# Side-chain swaps in a nanobody against a Nitrospira DUF1883 protein

The target is a DUF1883 domain-containing protein from unclassified Nitrospira.

Target sequence (possibly a single domain): MYTNQAVSVDMRIVGKLVLVDLHGSGDALQLAFNDLANRFELLIEAGALKWSKARADHFVLMPQSDWTSLEVISETKRQLRL

Starting nanobody, numbered sequentially along the chain: QVKLQESGGGLVQPGGSLRLSCASSVPISSFDYMGWYRQAPGKQRELVAGIFGSGRTSYADSVKGRFTISRDDAKNTVFLQMNSLTTEDTAVYYCNARAVEDSKFYRYWGQGTQVTVSS

All structures and binding effects here were computed rather than measured, so they may be mistaken.

## 1. F52H

The binder's F52, in CDR2, rested against target residues L43, A46, W67 and E75. Within the binder, the F52H swap sharply decreased its predicted affinity for the target. The mutant had no reliable pose to inspect, but the smaller, more polar histidine probably suited this largely hydrophobic patch poorly. The starting nanobody remained the working design.

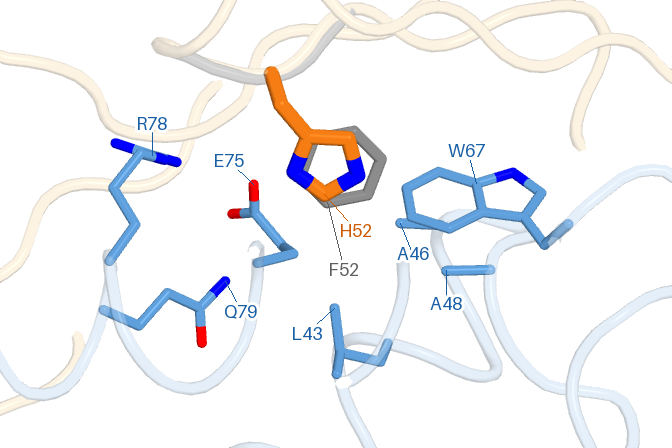
F52H overlaid on the earlier pose near target L43, A46, W67 and E75, with the old side chain gray, the new one orange and target residues blue. Dashes in these pictures mark polar contacts in a single prediction; the text counts only contacts that most of the models share.

## 2. R56F

In the binder's CDR2, R56 hydrogen-bonded to the backbone of target D66, lay against W67 and E71, and formed a salt bridge with E71. When it came to R56F, predicted binding stayed about where it was.

Phenylalanine gave up the polar bonds but touched target W67, E71, S74 and E75, while the binder's T57 gained a backbone hydrogen bond to W67. These gains plausibly offset the losses. The swap was not kept.

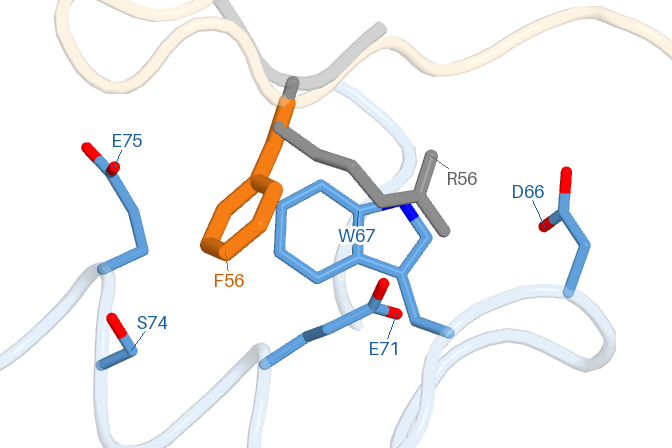
R56F beside target D66, W67, E71, S74 and E75.

## 3. K104I

The binder's K104, in CDR3, had no lasting contact with the target. Relative to the working design, K104I strengthened the predicted association, and this mutant took its place.

Isoleucine made no lasting contact either, and the binder's S54 lost its hydrogen bond to target E75, so the contacts do not explain the gain. An effect on the shape of CDR3 is one possibility.

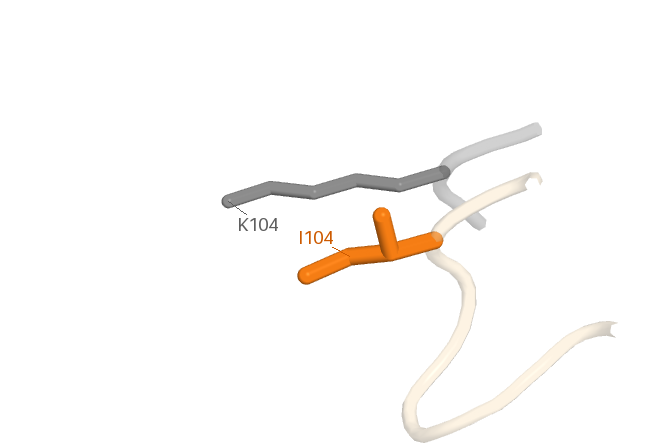
K104I, with no target residue near enough to draw.

## 4. Y33K

Y33, in the binder's CDR1, sat against target A46. Predicted binding after Y33K deteriorated badly, and the swap was dropped.

No trustworthy pose emerged. Alanine offers only a small nonpolar surface, which a flexible, charged lysine would presumably cover less well than a flat ring.

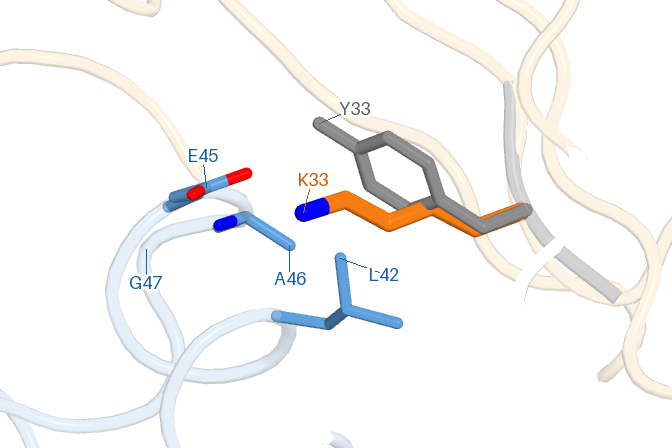
Y33K overlaid on the earlier pose near target L42, E45, A46 and G47.

## 5. G53D+F105L

The binder's G53 (CDR2) only grazed target R78, whereas F105 (CDR3) lay along a target helix at D35, N38, R39 and L42. Think of G53D+F105L as a major downgrade to predicted binding. Neither swap was kept.

D53 found no stable partner, and L105 touched only target N38 and E41. Among other shifts, the binder's R56 lost its hydrogen bond to target D66, while its D32 gained a salt bridge to target R39. Reduced helix coverage may have hurt, but this mutant alone could not separate the two swaps.

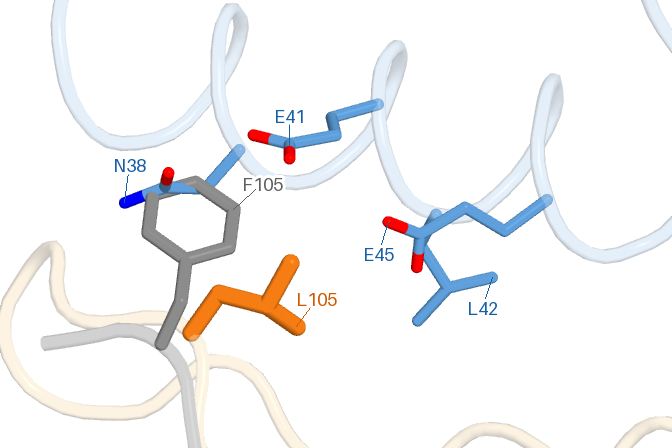
F105L near target N38, E41, L42 and E45, with the old binder overlaid on the new pose.

## 6. F105L

Here the binder's F105 was replaced without touching G53, removing the ring that spanned target D35, N38, R39 and L42. The F105L swap greatly decreased the binder's predicted affinity and was discarded.

Leucine reached target N38, E41 and L42, but not D35 or R39, and the binder's R98 lost its hydrogen bond to the L42 backbone. Hydrophobicity alone was apparently no substitute for the flat ring. This swap could have accounted for the previous result, leaving the effect of G53D unknown.

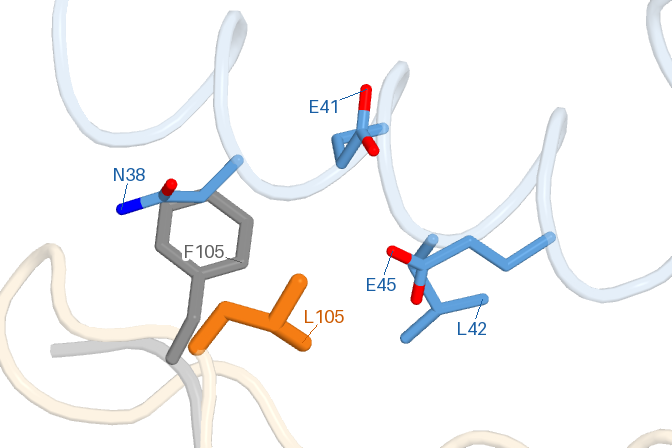
F105L alone beside target N38, E41, L42 and E45, with the old binder overlaid on the new pose.

## 7. Y33T

This mutant exchanged the binder's Y33, the ring on target A46, for a short, branched threonine. With Y33T, predicted binding got worse, so tyrosine stayed.

T33 touched both L42 and A46 on the target. However, the binder's R98 lost its bond to the target L42 backbone, and its F105 slipped off target R39. Despite some new contacts from the binder's D32, losing the ring may have left the neighbouring loops less well seated.

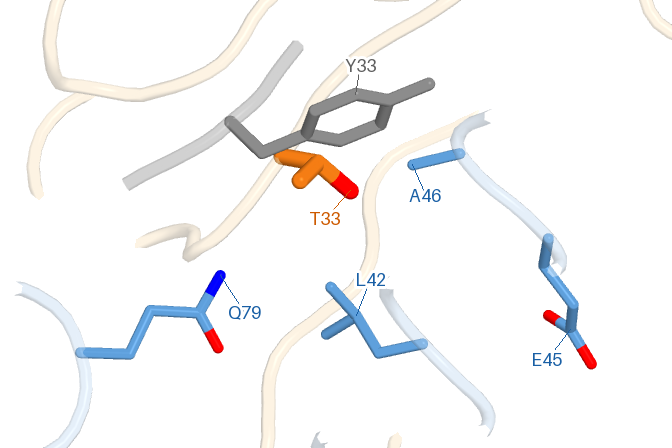
Y33T among target L42, E45, A46 and Q79.

## 8. S58Q

The binder's S58, in CDR2, hydrogen-bonded to the backbone of target A46 and touched G47, where the helix gives way to a loop. Relative to the working design, S58Q severely weakened the predicted association and was set aside.

The resulting pose was too uncertain to read. Glutamine can also form hydrogen bonds, but it was probably too long for a spot so close to the target backbone.

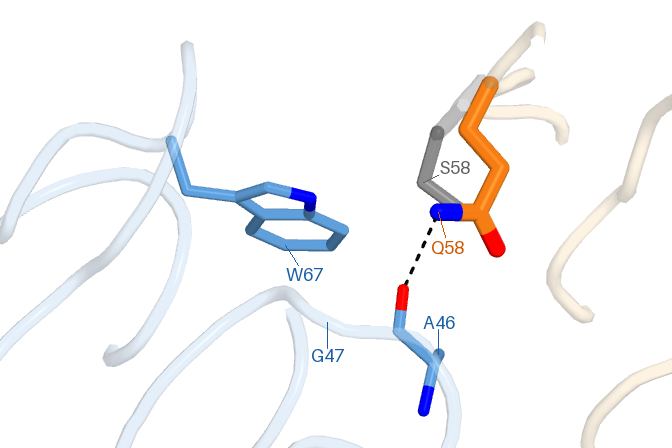
S58Q near target A46, G47 and W67.

## 9. F52Y+R98L

The binder's F52 contacted target L43, A46, W67 and E75. Its R98, in CDR3, lay on target L42, hydrogen-bonded to that residue's backbone and formed a salt bridge with E45. Predicted binding after F52Y+R98L deteriorated steeply, and the working design stood.

The model could not place this mutant with confidence. Tyrosine may have pushed a hydroxyl into a snug hydrophobic site, or branched leucine may have fitted poorly at 98. Neither was tested alone.

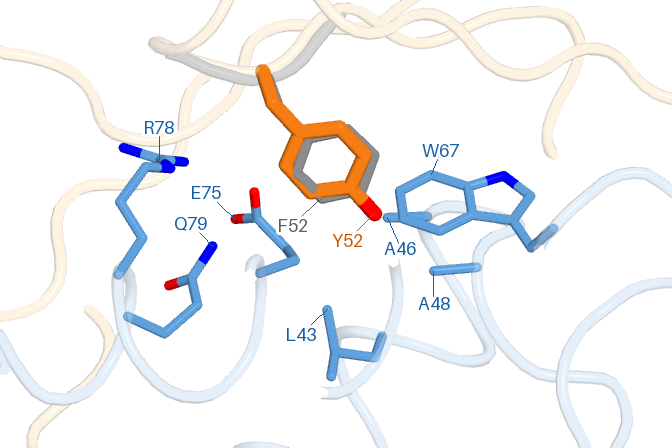
F52Y overlaid on the earlier pose near target L43, A46, W67 and E75.

## 10. S103G

S103, in the binder's CDR3, had no persistent target partner. Think of S103G as a roughly neutral swap for predicted binding. Glycine had no partner either, so little seemed to depend on this side chain. Serine was retained.

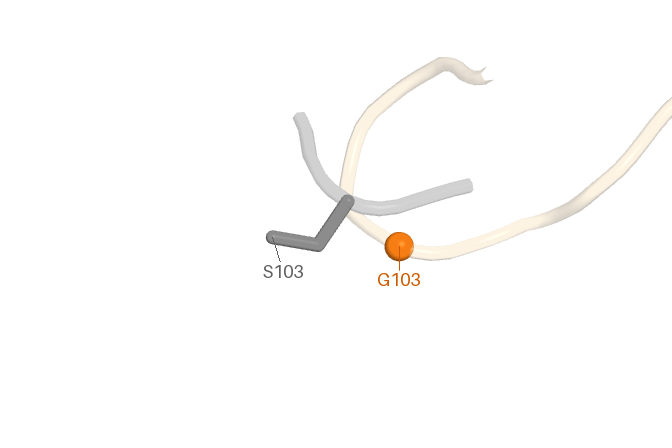
S103G, with no target residue within drawing range.

## 11. F105N

The binder's F105, stretched across target D35, N38, R39 and L42, was changed to a polar asparagine. The F105N swap decreased predicted affinity and was not adopted.

N105 touched only target N38. New contacts from the binder's D32 and V100 evidently did not make up for the missing ring. The penalty was milder than with leucine, a difference the contacts do not readily explain.

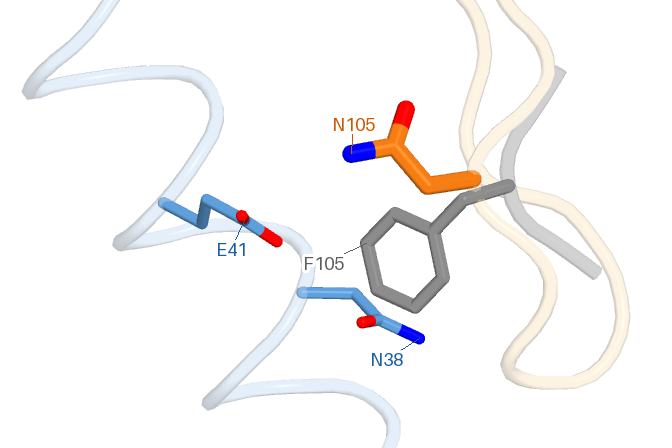
F105N near target N38 and E41, with the old binder overlaid on the new pose.

## 12. R98M

The binder's R98 touched target L42, bonded to its backbone and paired with E45. When it came to R98M, predicted binding got better, and the swap joined K104I in the working design.

Methionine lost both polar bonds but settled against target L42, E45 and A46. Elsewhere, the binder's D32 gained a salt bridge to target R39 and a contact with Q79, and its F105 shifted along the helix. A flexible, unbranched nonpolar chain likely suited the L42/A46 surface, while the binder's R107 still supplied a charge partner for target E45.

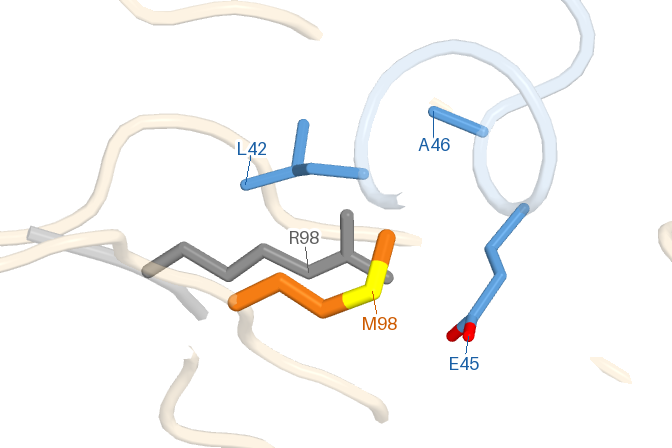
R98M against target L42, E45 and A46.

## 13. Y33H+V100F

The binder's Y33 covered target A46, and V100, in CDR3, nestled against target N38 and R39. Relative to the working design, Y33H+V100F weakened the predicted association considerably. Both swaps were dropped.

The new residues kept the same partners, but the binder's D32 lost target R39 and Q79, and its M98 lost target A46. Extra bulk at 100 or extra polarity at 33 could have disturbed these neighbours, and the blame cannot be assigned to either.

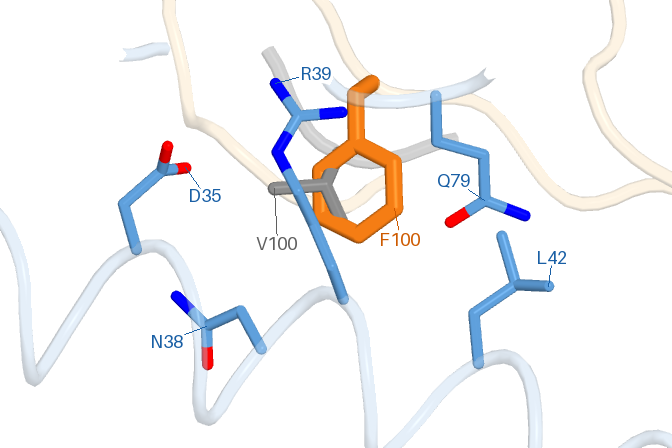
V100F among target D35, N38, R39, L42 and Q79.

## 14. V100Q

This time the binder's V100, the compact contact with target N38 and R39, was the only residue changed. Predicted binding after V100Q deteriorated markedly, so valine stayed.

Glutamine hydrogen-bonded to target R39 but lost valine's snug fit. The binder's D32 left target R39 and Q79 and paired with R81 instead, and its M98 again lost target A46. The similar losses in both position 100 mutants suggest that larger side chains here disrupt the arrangement around target R39.

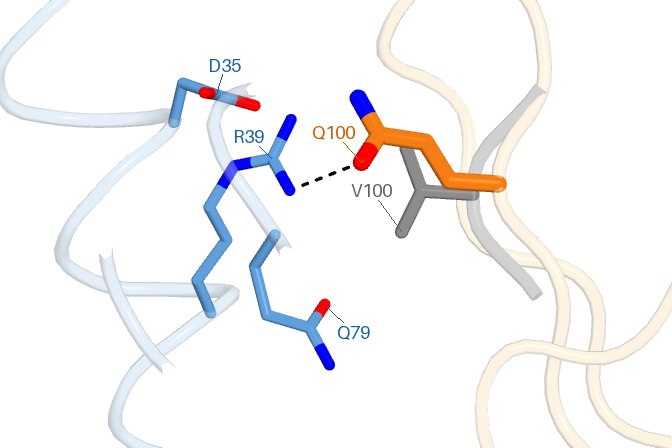
V100Q near target D35, R39 and Q79, with the old binder overlaid on the new pose.

## 15. S29T

The binder's S29, in CDR1, did not consistently touch the target. Think of S29T as essentially neutral for predicted binding. Threonine also stayed clear, so its extra methyl group probably had nothing to engage. The working design was unchanged.

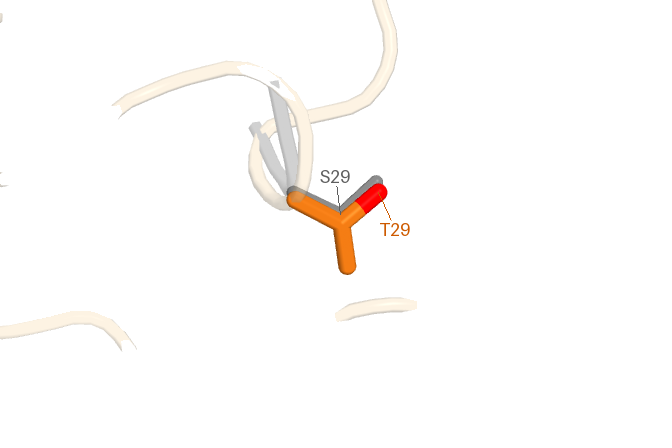
S29T, with no target residue close enough to show.

## 16. F105S

In the working design, the binder's F105 now lay across target N38, E41, L42 and E45. The F105S swap decreased predicted affinity and was left out.

Serine reached only target N38. Leucine, asparagine and serine had all fallen short, which points to a preference for a broad aromatic face on this helix, although the penalty did not simply follow size.

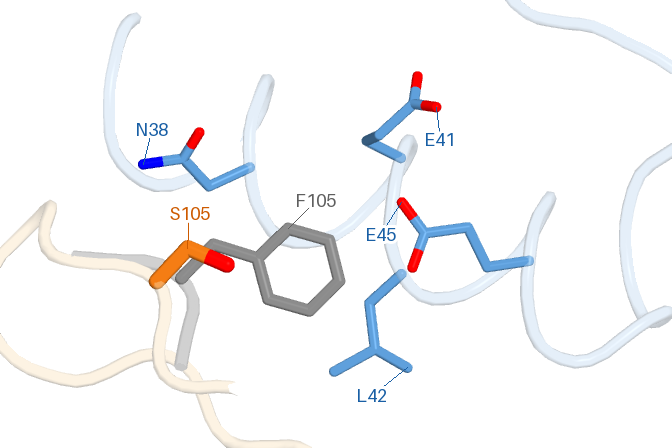
F105S beside target N38, E41, L42 and E45.

## 17. D32E+Y33F

In the binder's CDR1, D32 formed a salt bridge with target R39, touched Q79 and hydrogen-bonded through its backbone to R78. The adjacent Y33 rested on target A46. With D32E+Y33F, predicted binding got better, and both swaps entered the working design.

E32 kept those contacts and added a salt bridge to target R78 and a contact with L42, although it came close to the like-charged E75. F33 stayed on target A46. Glutamate's extra reach may have let it span both arginines, while phenylalanine preserved the ring, but their separate contributions are unknown.

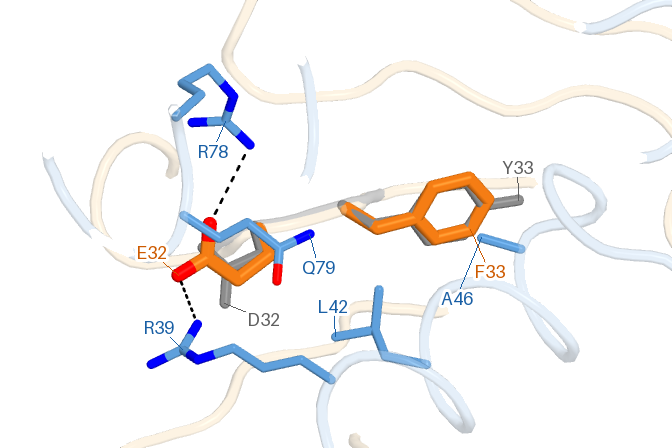
D32E+Y33F among target R39, L42, A46, R78 and Q79.

## 18. F52L

The binder's F52, still against target L43, A46, W67 and E75, was replaced with leucine. Relative to the working design, F52L greatly weakened the predicted association, and phenylalanine was retained.

Leucine held only target A46 and W67. The binder's E32 lost its backbone bond to target R78, and framework Y37 lost its bond to the target E45 backbone. Taken with the histidine result, this suggests that the site needs both the shape and the nonpolar character of phenylalanine.

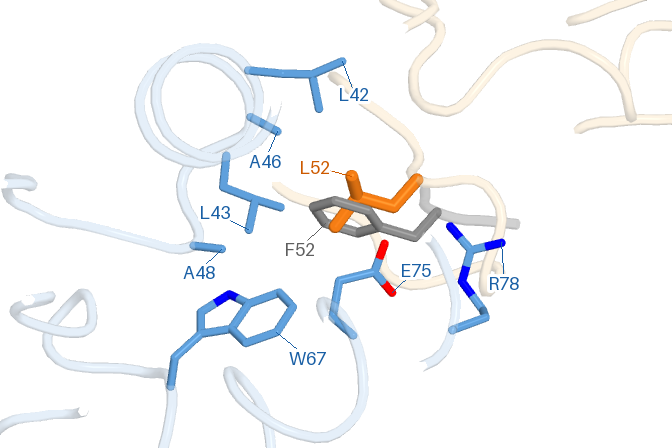
F52L near target L43, A46, W67 and E75.

## The best design and what the predictions favor

The best design carried D32E+Y33F+R98M+K104I. It was predicted to bind far better than the starting nanobody, with a confidently modelled interface.

Final sequence: QVKLQESGGGLVQPGGSLRLSCASSVPISSFEFMGWYRQAPGKQRELVAGIFGSGRTSYADSVKGRFTISRDDAKNTVFLQMNSLTTEDTAVYYCNAMAVEDSIFYRYWGQGTQVTVSS

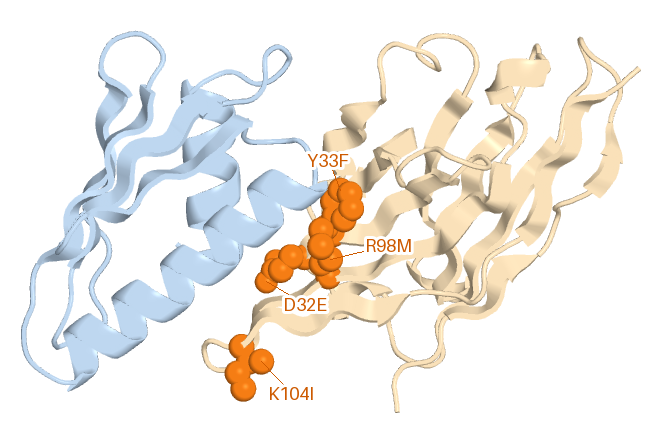
The final complex, with the target pale blue, the binder pale orange and the side chains that differ from the start as orange spheres.

The predictions favor nonpolar coverage of the target helix running from N38 to A46. On the binder, that means phenylalanine at 52 for the target's L43/A46/W67 patch, phenylalanine at 105 along the helix, a phenylalanine or tyrosine ring at 33 over A46, flexible methionine at 98 and compact valine at 100.

Around that core, they favor an acidic residue at binder position 32 for target R39 and R78, with glutamate reaching both. The binder's R107 and Y37 engaged target E45, though neither was varied. Binder position 56 accepted arginine or phenylalanine beside target W67, and 29 and 103 tolerated the small changes tried. Isoleucine was preferred over lysine at 104 without an evident contact.

The predictions argue against replacing the binder's F52 or F105, putting lysine or threonine at 33, or introducing a long glutamine at 58 or 100.